# Designing a minibinder for a Streptomyces ferredoxin

A tyrosine on a helix stands out at this site on the target, a ferredoxin from Streptomyces. Around it lie nonpolar side chains, glutamines and arginines.

Target sequence: MAETTTPTDVPTGALPLPLPALGMLSDAHRRGSRCAWCSTALTAETAVDAGERTAEDGGQLFPRGCRRCAAVAAYRLLQQHAPACDVCKVSAACPTAVAAVRLMREGGL

Starting binder, 84 residues: NLLRSKRFRREITEEVVKILSELGGSPEAIRKDLEEAFERFKDSEEDTGLAAILSIVHKFAKKKSEEEIVKAQDRVFEAYKRLA

Every structure and outcome here is computed, with no measurement behind it. Each trial changes binder residues in the reference, the best design so far, which is initially the starting binder.

## Trial 1: A52E+Q73I

Binder A52, in helix 3, grazes target A92, while Q73, in helix 4, brushes target Y75 and Q79. Is binding preserved in this variant?

Prediction: No, it is greatly reduced. No reliable pose emerges, so contacts cannot show which change is responsible.

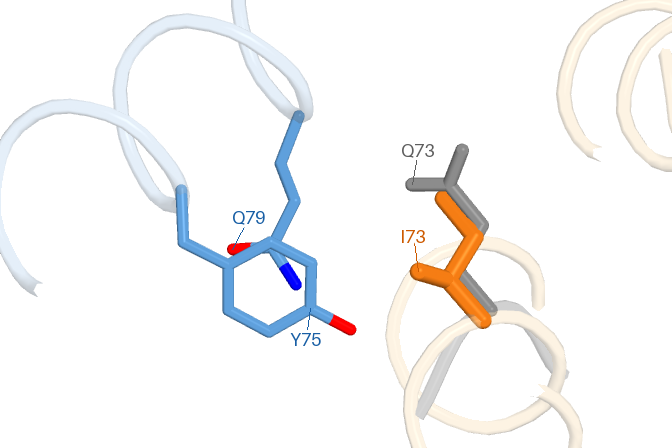
Q73I near target Y75 and Q79, with the old side chain gray, the new one orange and target residues blue. These views use one predicted model apiece and draw its polar contacts as dashes; a bond that most other predictions lack is treated as absent in the text.

## Trial 2: R40L+F77I

Binder R40, in helix 2, just reaches target S91; F77, in helix 4, rests against target Y75, M104 and L109. Do these changes tighten or loosen the modelled complex?

Prediction: They loosen it greatly. The pose is uncertain, but isoleucine may cover this nonpolar patch less well than a broad ring.

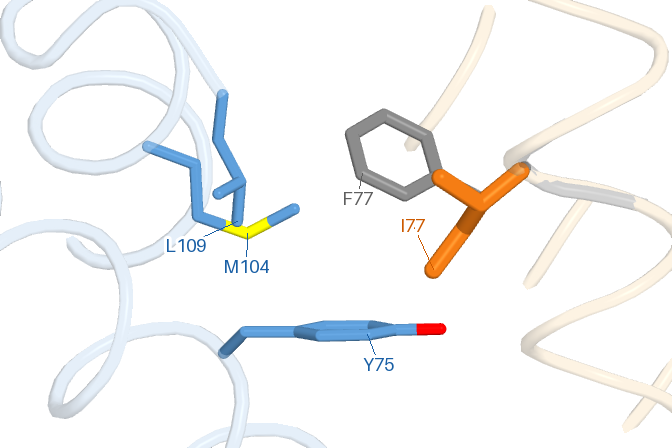
F77I with target Y75, M104 and L109.

## Trial 3: K59R+F77M

Binder K59, in helix 3, lightly touches target K89, and F77 covers the nonpolar patch. Would ordering this variant give a better binder?

Prediction: No, a worse one. Its placement is unclear. Methionine is hydrophobic, but its flexible chain may be a poor substitute for a flat ring.

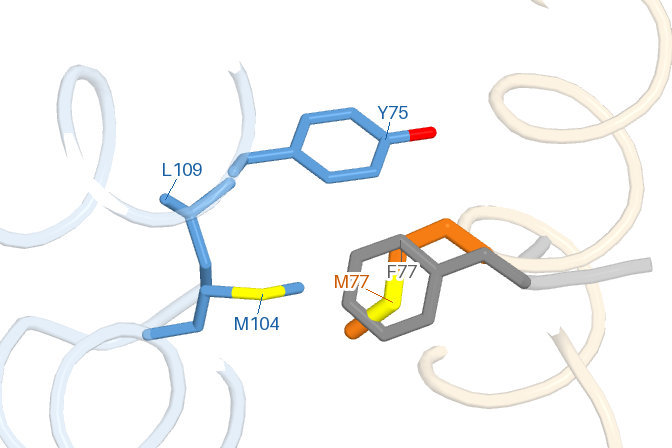
F77M with target Y75, M104 and L109.

## Trial 4: R40E+Q73M

Binder R40 skims target S91, and binder Q73 skims target Y75 and Q79. True or false: this variant binds less tightly than the reference.

Prediction: True, it binds less tightly. One change reverses a charge and the other removes an amide, but without a dependable pose the cause stays open.

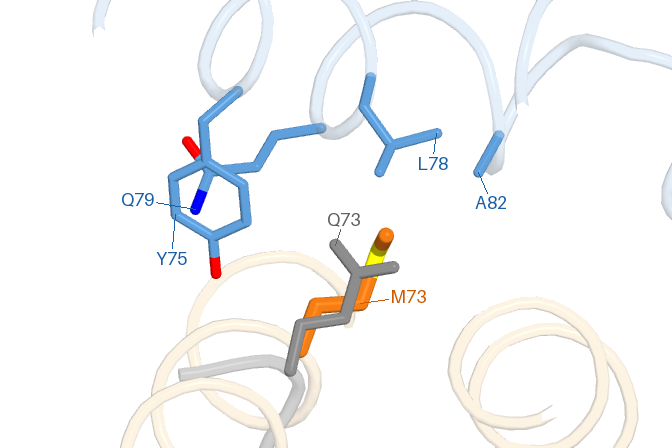
Q73M with target Y75, L78, Q79 and A82.

## Trial 5: D47Q+F77M

Binder loop residue D47 lies against target V101 and R102 and forms salt bridges with R102 and R105. Binder F77 meets the patch around target M104. What is the expected outcome?

Prediction: Probably much weaker binding. No pose is convincing. The drop exceeds that of K59R+F77M, suggesting that losing the negative charge adds a cost.

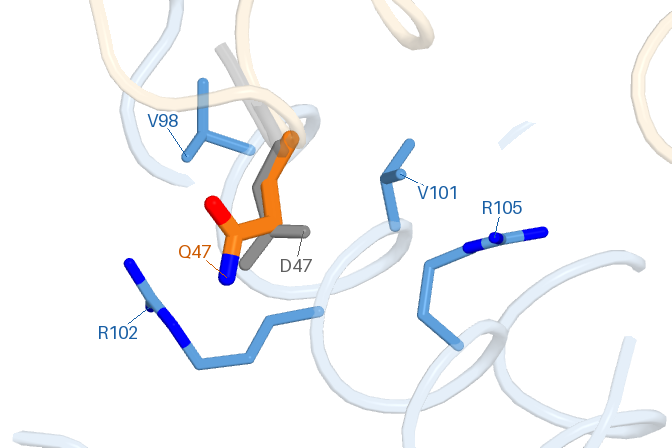
D47Q with target V98, V101, R102 and R105.

## Trial 6: A52G+D74H

Binder A52 grazes target A92; D74, in helix 4, hydrogen-bonds to target Y75 and Q79. Is this an upgrade over the reference?

Prediction: No, it is a large downgrade. The pose is unresolved. Histidine may fail to replace aspartate's hydrogen bonds, and glycine may destabilize helix 3.

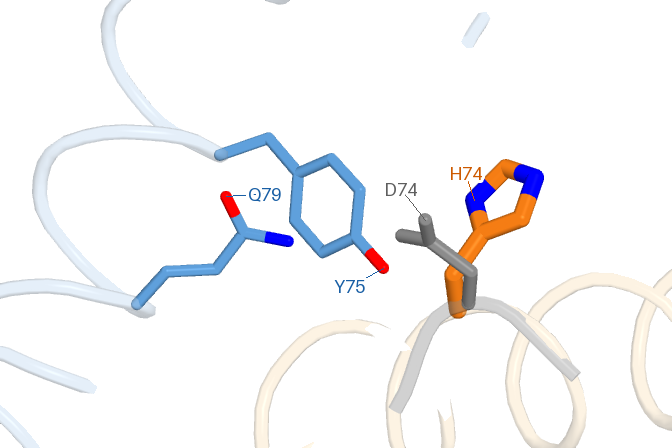
D74H with target Y75 and Q79.

## Trial 7: E46M+Q73W

Binder loop residue E46 forms a salt bridge with target R105, while binder Q73 brushes target Y75 and Q79. Does binding survive these changes?

Prediction: No, it falls sharply. No trustworthy pose remains. Methionine cannot keep the salt bridge, and tryptophan may be too bulky.

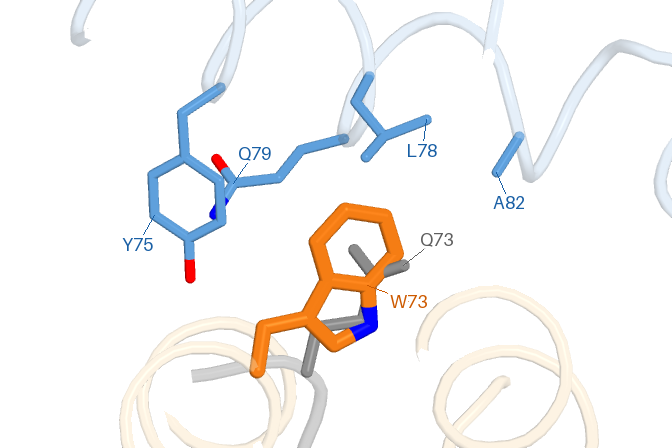
Q73W with target Y75, L78, Q79 and A82.

## Trial 8: A52Y+D74I

Binder A52 just reaches target A92, and binder D74 hydrogen-bonds to target Y75 and Q79. Does the modelled complex tighten or loosen?

Prediction: It loosens markedly. Placement is again uncertain. Isoleucine's side chain cannot hydrogen-bond, a plausible cost, though the added tyrosine could also contribute.

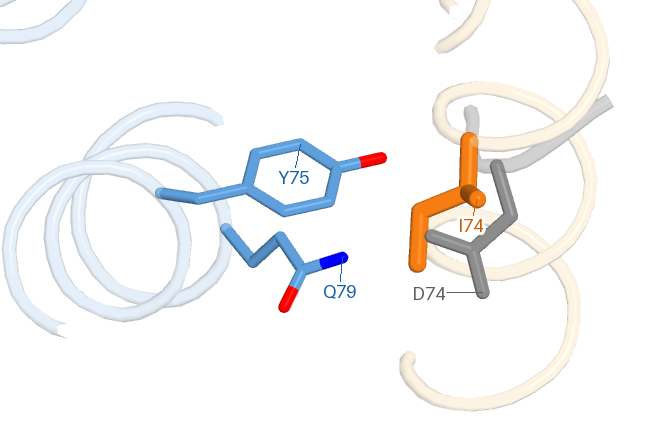
D74I with target Y75 and Q79.

## Trial 9: V70E+Q73L

In binder helix 4, V70 rests on target Q79, and Q73 lightly touches target Y75 and Q79. Would ordering this pair improve on the reference?

Prediction: No, it gives a worse binder. E70 keeps the Q79 contact and adds a salt bridge with target R76. L73 lies against target Y75 and Q79, its backbone hydrogen-bonding to Y75. These seemingly favorable contacts do not explain the loss.

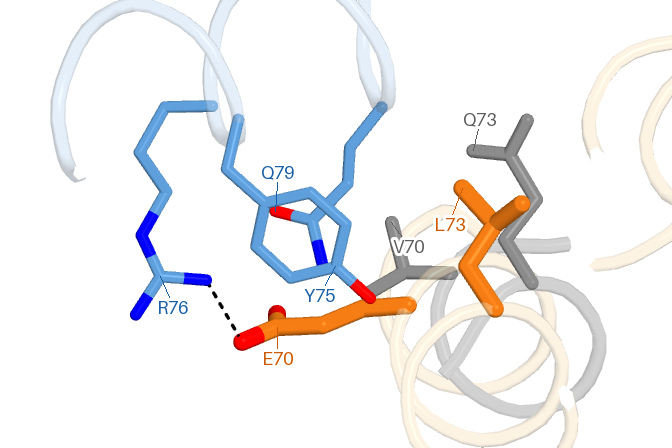
V70E+Q73L with target Y75, R76 and Q79.

## Trial 10: R40L+L54K

Binder R40 skims target S91; L54, in helix 3, sits against target L78. True or false: these changes weaken binding.

Prediction: True, by a wide margin. The pose is unreliable, but placing a charged lysine against a nonpolar leucine is probably costly.

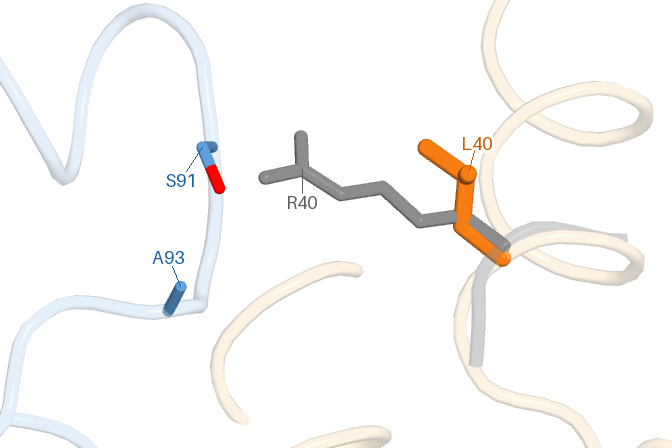
R40L with target S91 and A93.

## Trial 11: S55D+F77L

Binder S55, in helix 3, contacts target A92, and binder F77 covers target Y75, M104 and L109. What should happen to binding?

Prediction: It probably diminishes greatly. No clear pose results. Aspartate may fit poorly beside alanine, and leucine may not make up for the lost ring.

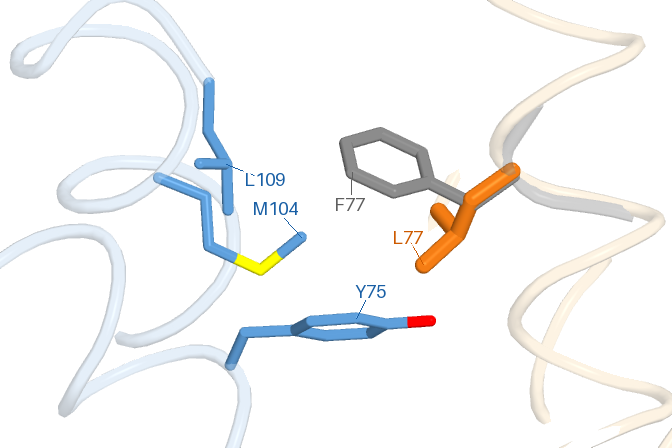
F77L with target Y75, M104 and L109.

## Trial 12: S55G+H58R

In binder helix 3, S55 meets target A92, and H58 leans on target A82 and P83. Is this pair an upgrade?

Prediction: Yes, a large one, and it becomes the reference. The pose shifts. G55 grazes target P83, while R58 rests on P83 and hydrogen-bonds to the backbone of target Q79.

Binder R40 gains a hydrogen bond to the backbone of target K89, and binder F41 now meets target A92. Binder E46 moves its packing from target R105 to V98, and binder D47 stops packing against target V101 and R102. A smaller residue at 55 and a longer donor at 58 may let the helix settle differently, though neither change is tested alone.

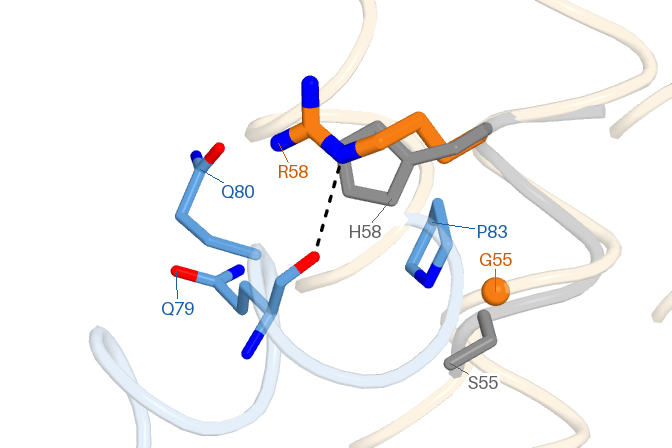
S55G+H58R with target Q79, Q80 and P83.

## Trial 13: F41M+A51Q

Binder F41, in helix 2, contacts target A92; A51, in helix 3, now contacts target L78. Is binding preserved?

Prediction: Yes, it is essentially unchanged, and the reference stays. M41 keeps its contact, and Q51 reaches target L78, H81, C88 and A97. Binder E46 loses its salt bridge with target R105, perhaps offsetting the extra packing.

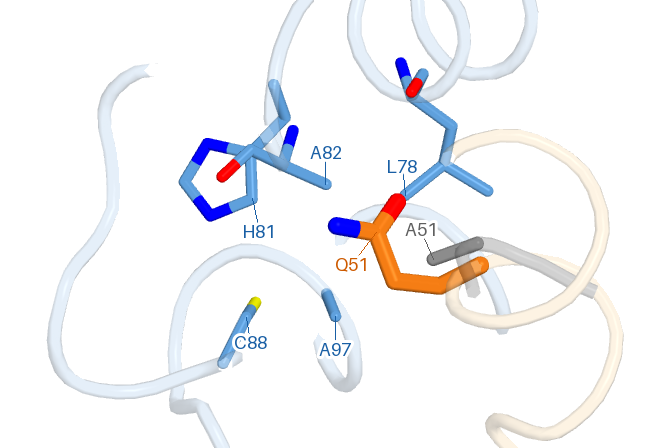
A51Q with target L78, H81, A82, C88 and A97.

## Trial 14: F41W+R58L

Binder F41 sits on target A92; binder R58 touches target P83 and hydrogen-bonds to the Q79 backbone. Does this pair tighten or loosen the modelled complex?

Prediction: It loosens it greatly. W41 and L58 keep the packing, but the hydrogen bond disappears. Binder L50 gains contact with target M104, binder T48 leaves target A97, and binder E66 loses its hydrogen bond to target Q80. The missing polar contacts are a likely cause.

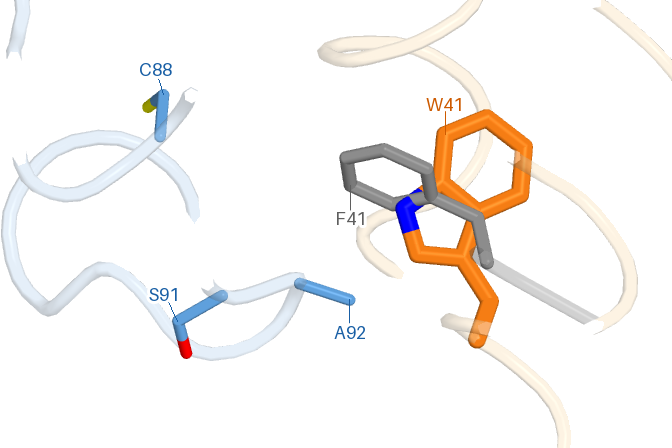
F41W with target C88, S91 and A92.

## Trial 15: R58E+F77D

Binder R58 donates a hydrogen bond to the backbone of target Q79, and binder F77 covers the nonpolar patch. Would ordering this variant give a stronger binder?

Prediction: No, a far weaker one. Its pose is undetermined. Glutamate cannot donate that bond, and aspartate probably suits the patch poorly.

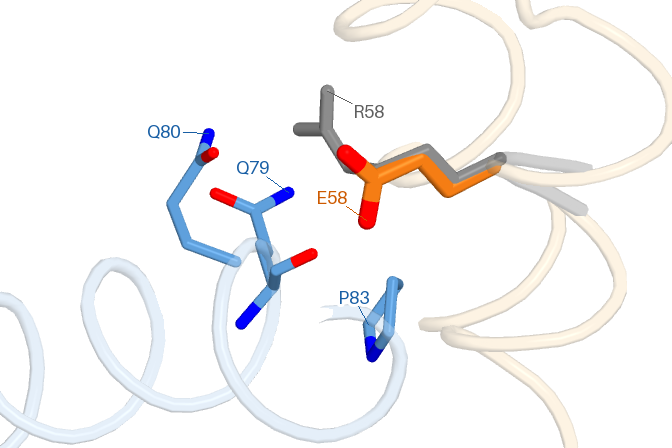
R58E with target Q79, Q80 and P83.

## Trial 16: A52H+K81R

Binder A52 now lacks any consistent target contact; K81, in helix 4, only brushes target L109. True or false: this variant binds less tightly than the reference.

Prediction: False; it binds more tightly and becomes the reference. H52 grazes target A82, while R81 lies against target L109 and hydrogen-bonds to the G108 backbone. Binder R40 adds a hydrogen bond to the backbone of target C88 and packing against K89. Arginine's reach may secure the target's chain end, though H52 could share the credit.

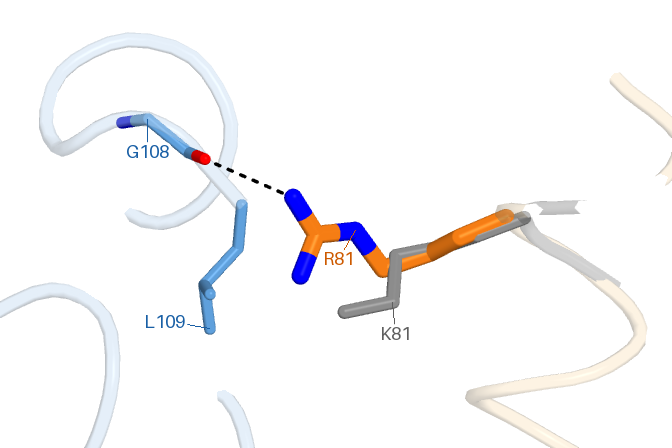
K81R with target G108 and L109.

## Trial 17: R40L+D74H

Binder R40 hydrogen-bonds to the backbone of target C88 and K89. Binder D74 hydrogen-bonds to target Y75 and Q79 and forms a salt bridge with R76. What outcome is expected?

Prediction: Probably much weaker binding. No credible pose remains, plausibly because both changes disrupt polar anchors.

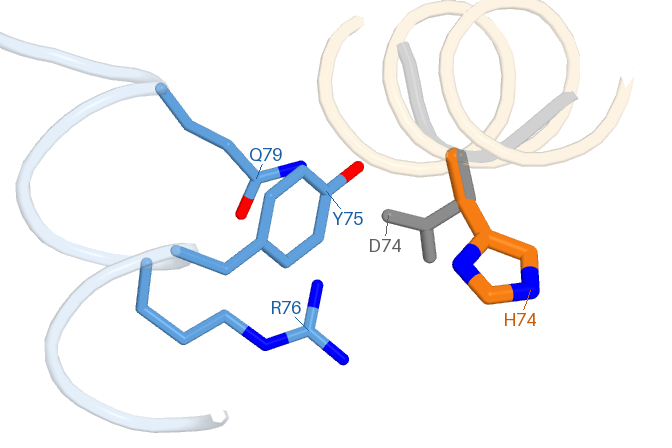
D74H with target Y75, R76 and Q79.

## Trial 18: T48F+R81L

Binder T48, in helix 3, hydrogen-bonds to the backbone of target A92 and touches A97 and V98. Binder R81 holds target G108 and L109. Is this an upgrade?

Prediction: No, it is a large downgrade. F48 retains only target V98, and L81 just skims target L109. Binder H52 gains a hydrogen bond to the backbone of target C88, but binder R40 loses its own, along with its packing on K89. Binder E46 stops packing against target R102. Replacing hydrogen-bond donors with nonpolar groups probably accounts for the drop.

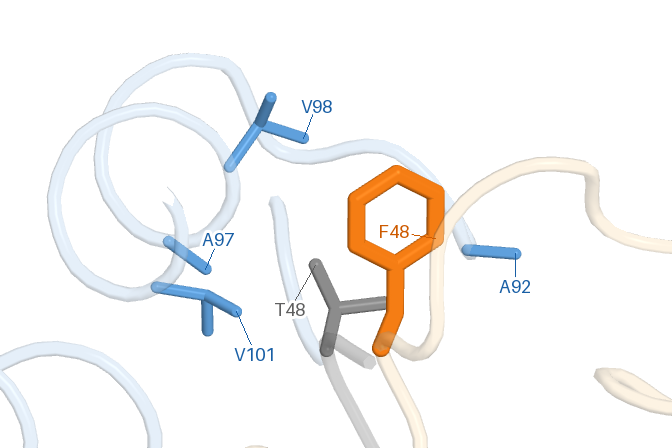
T48F with target A92, A97, V98 and V101.

## What this target wants

The best design carries S55G+H58R+A52H+K81R and is predicted to bind far better than the start, with a confidently modelled interface.

Final sequence: NLLRSKRFRREITEEVVKILSELGGSPEAIRKDLEEAFERFKDSEEDTGLAHILGIVRKFAKKKSEEEIVKAQDRVFEAYRRLA

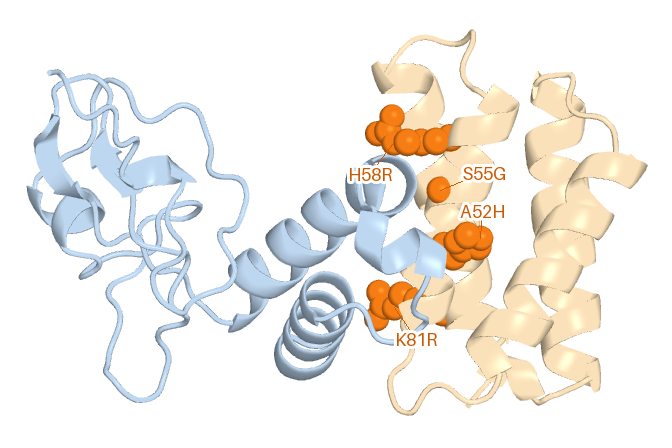
The final complex, with the target pale blue, the binder pale orange and side chains that differ from the start as orange spheres.

The predictions favor nonpolar packing supported by polar anchors. Binder A51 and L54 cover target L78, binder F41 meets target A92, and aromatic binder F77 spans target Y75, M104 and L109. Methionine at 41 with glutamine at 51 is tolerated.

They also favor donors that reach the target's backbone: arginines at binder positions 40, 58 and 81, and threonine at 48, with a compact glycine at 55. Acidic binder residues suit the target's arginines, E46 facing R102 and R105, and D74 facing R76. Binder Q73 and D74 hydrogen-bond to target Y75 and Q79, as binder E66 does to target Q80.

The predictions disfavor removing the ring at binder position 77, putting charge against the nonpolar patches, and trading polar anchors for hydrophobic side chains. Because every trial pairs its changes, these preferences for individual positions remain inferences.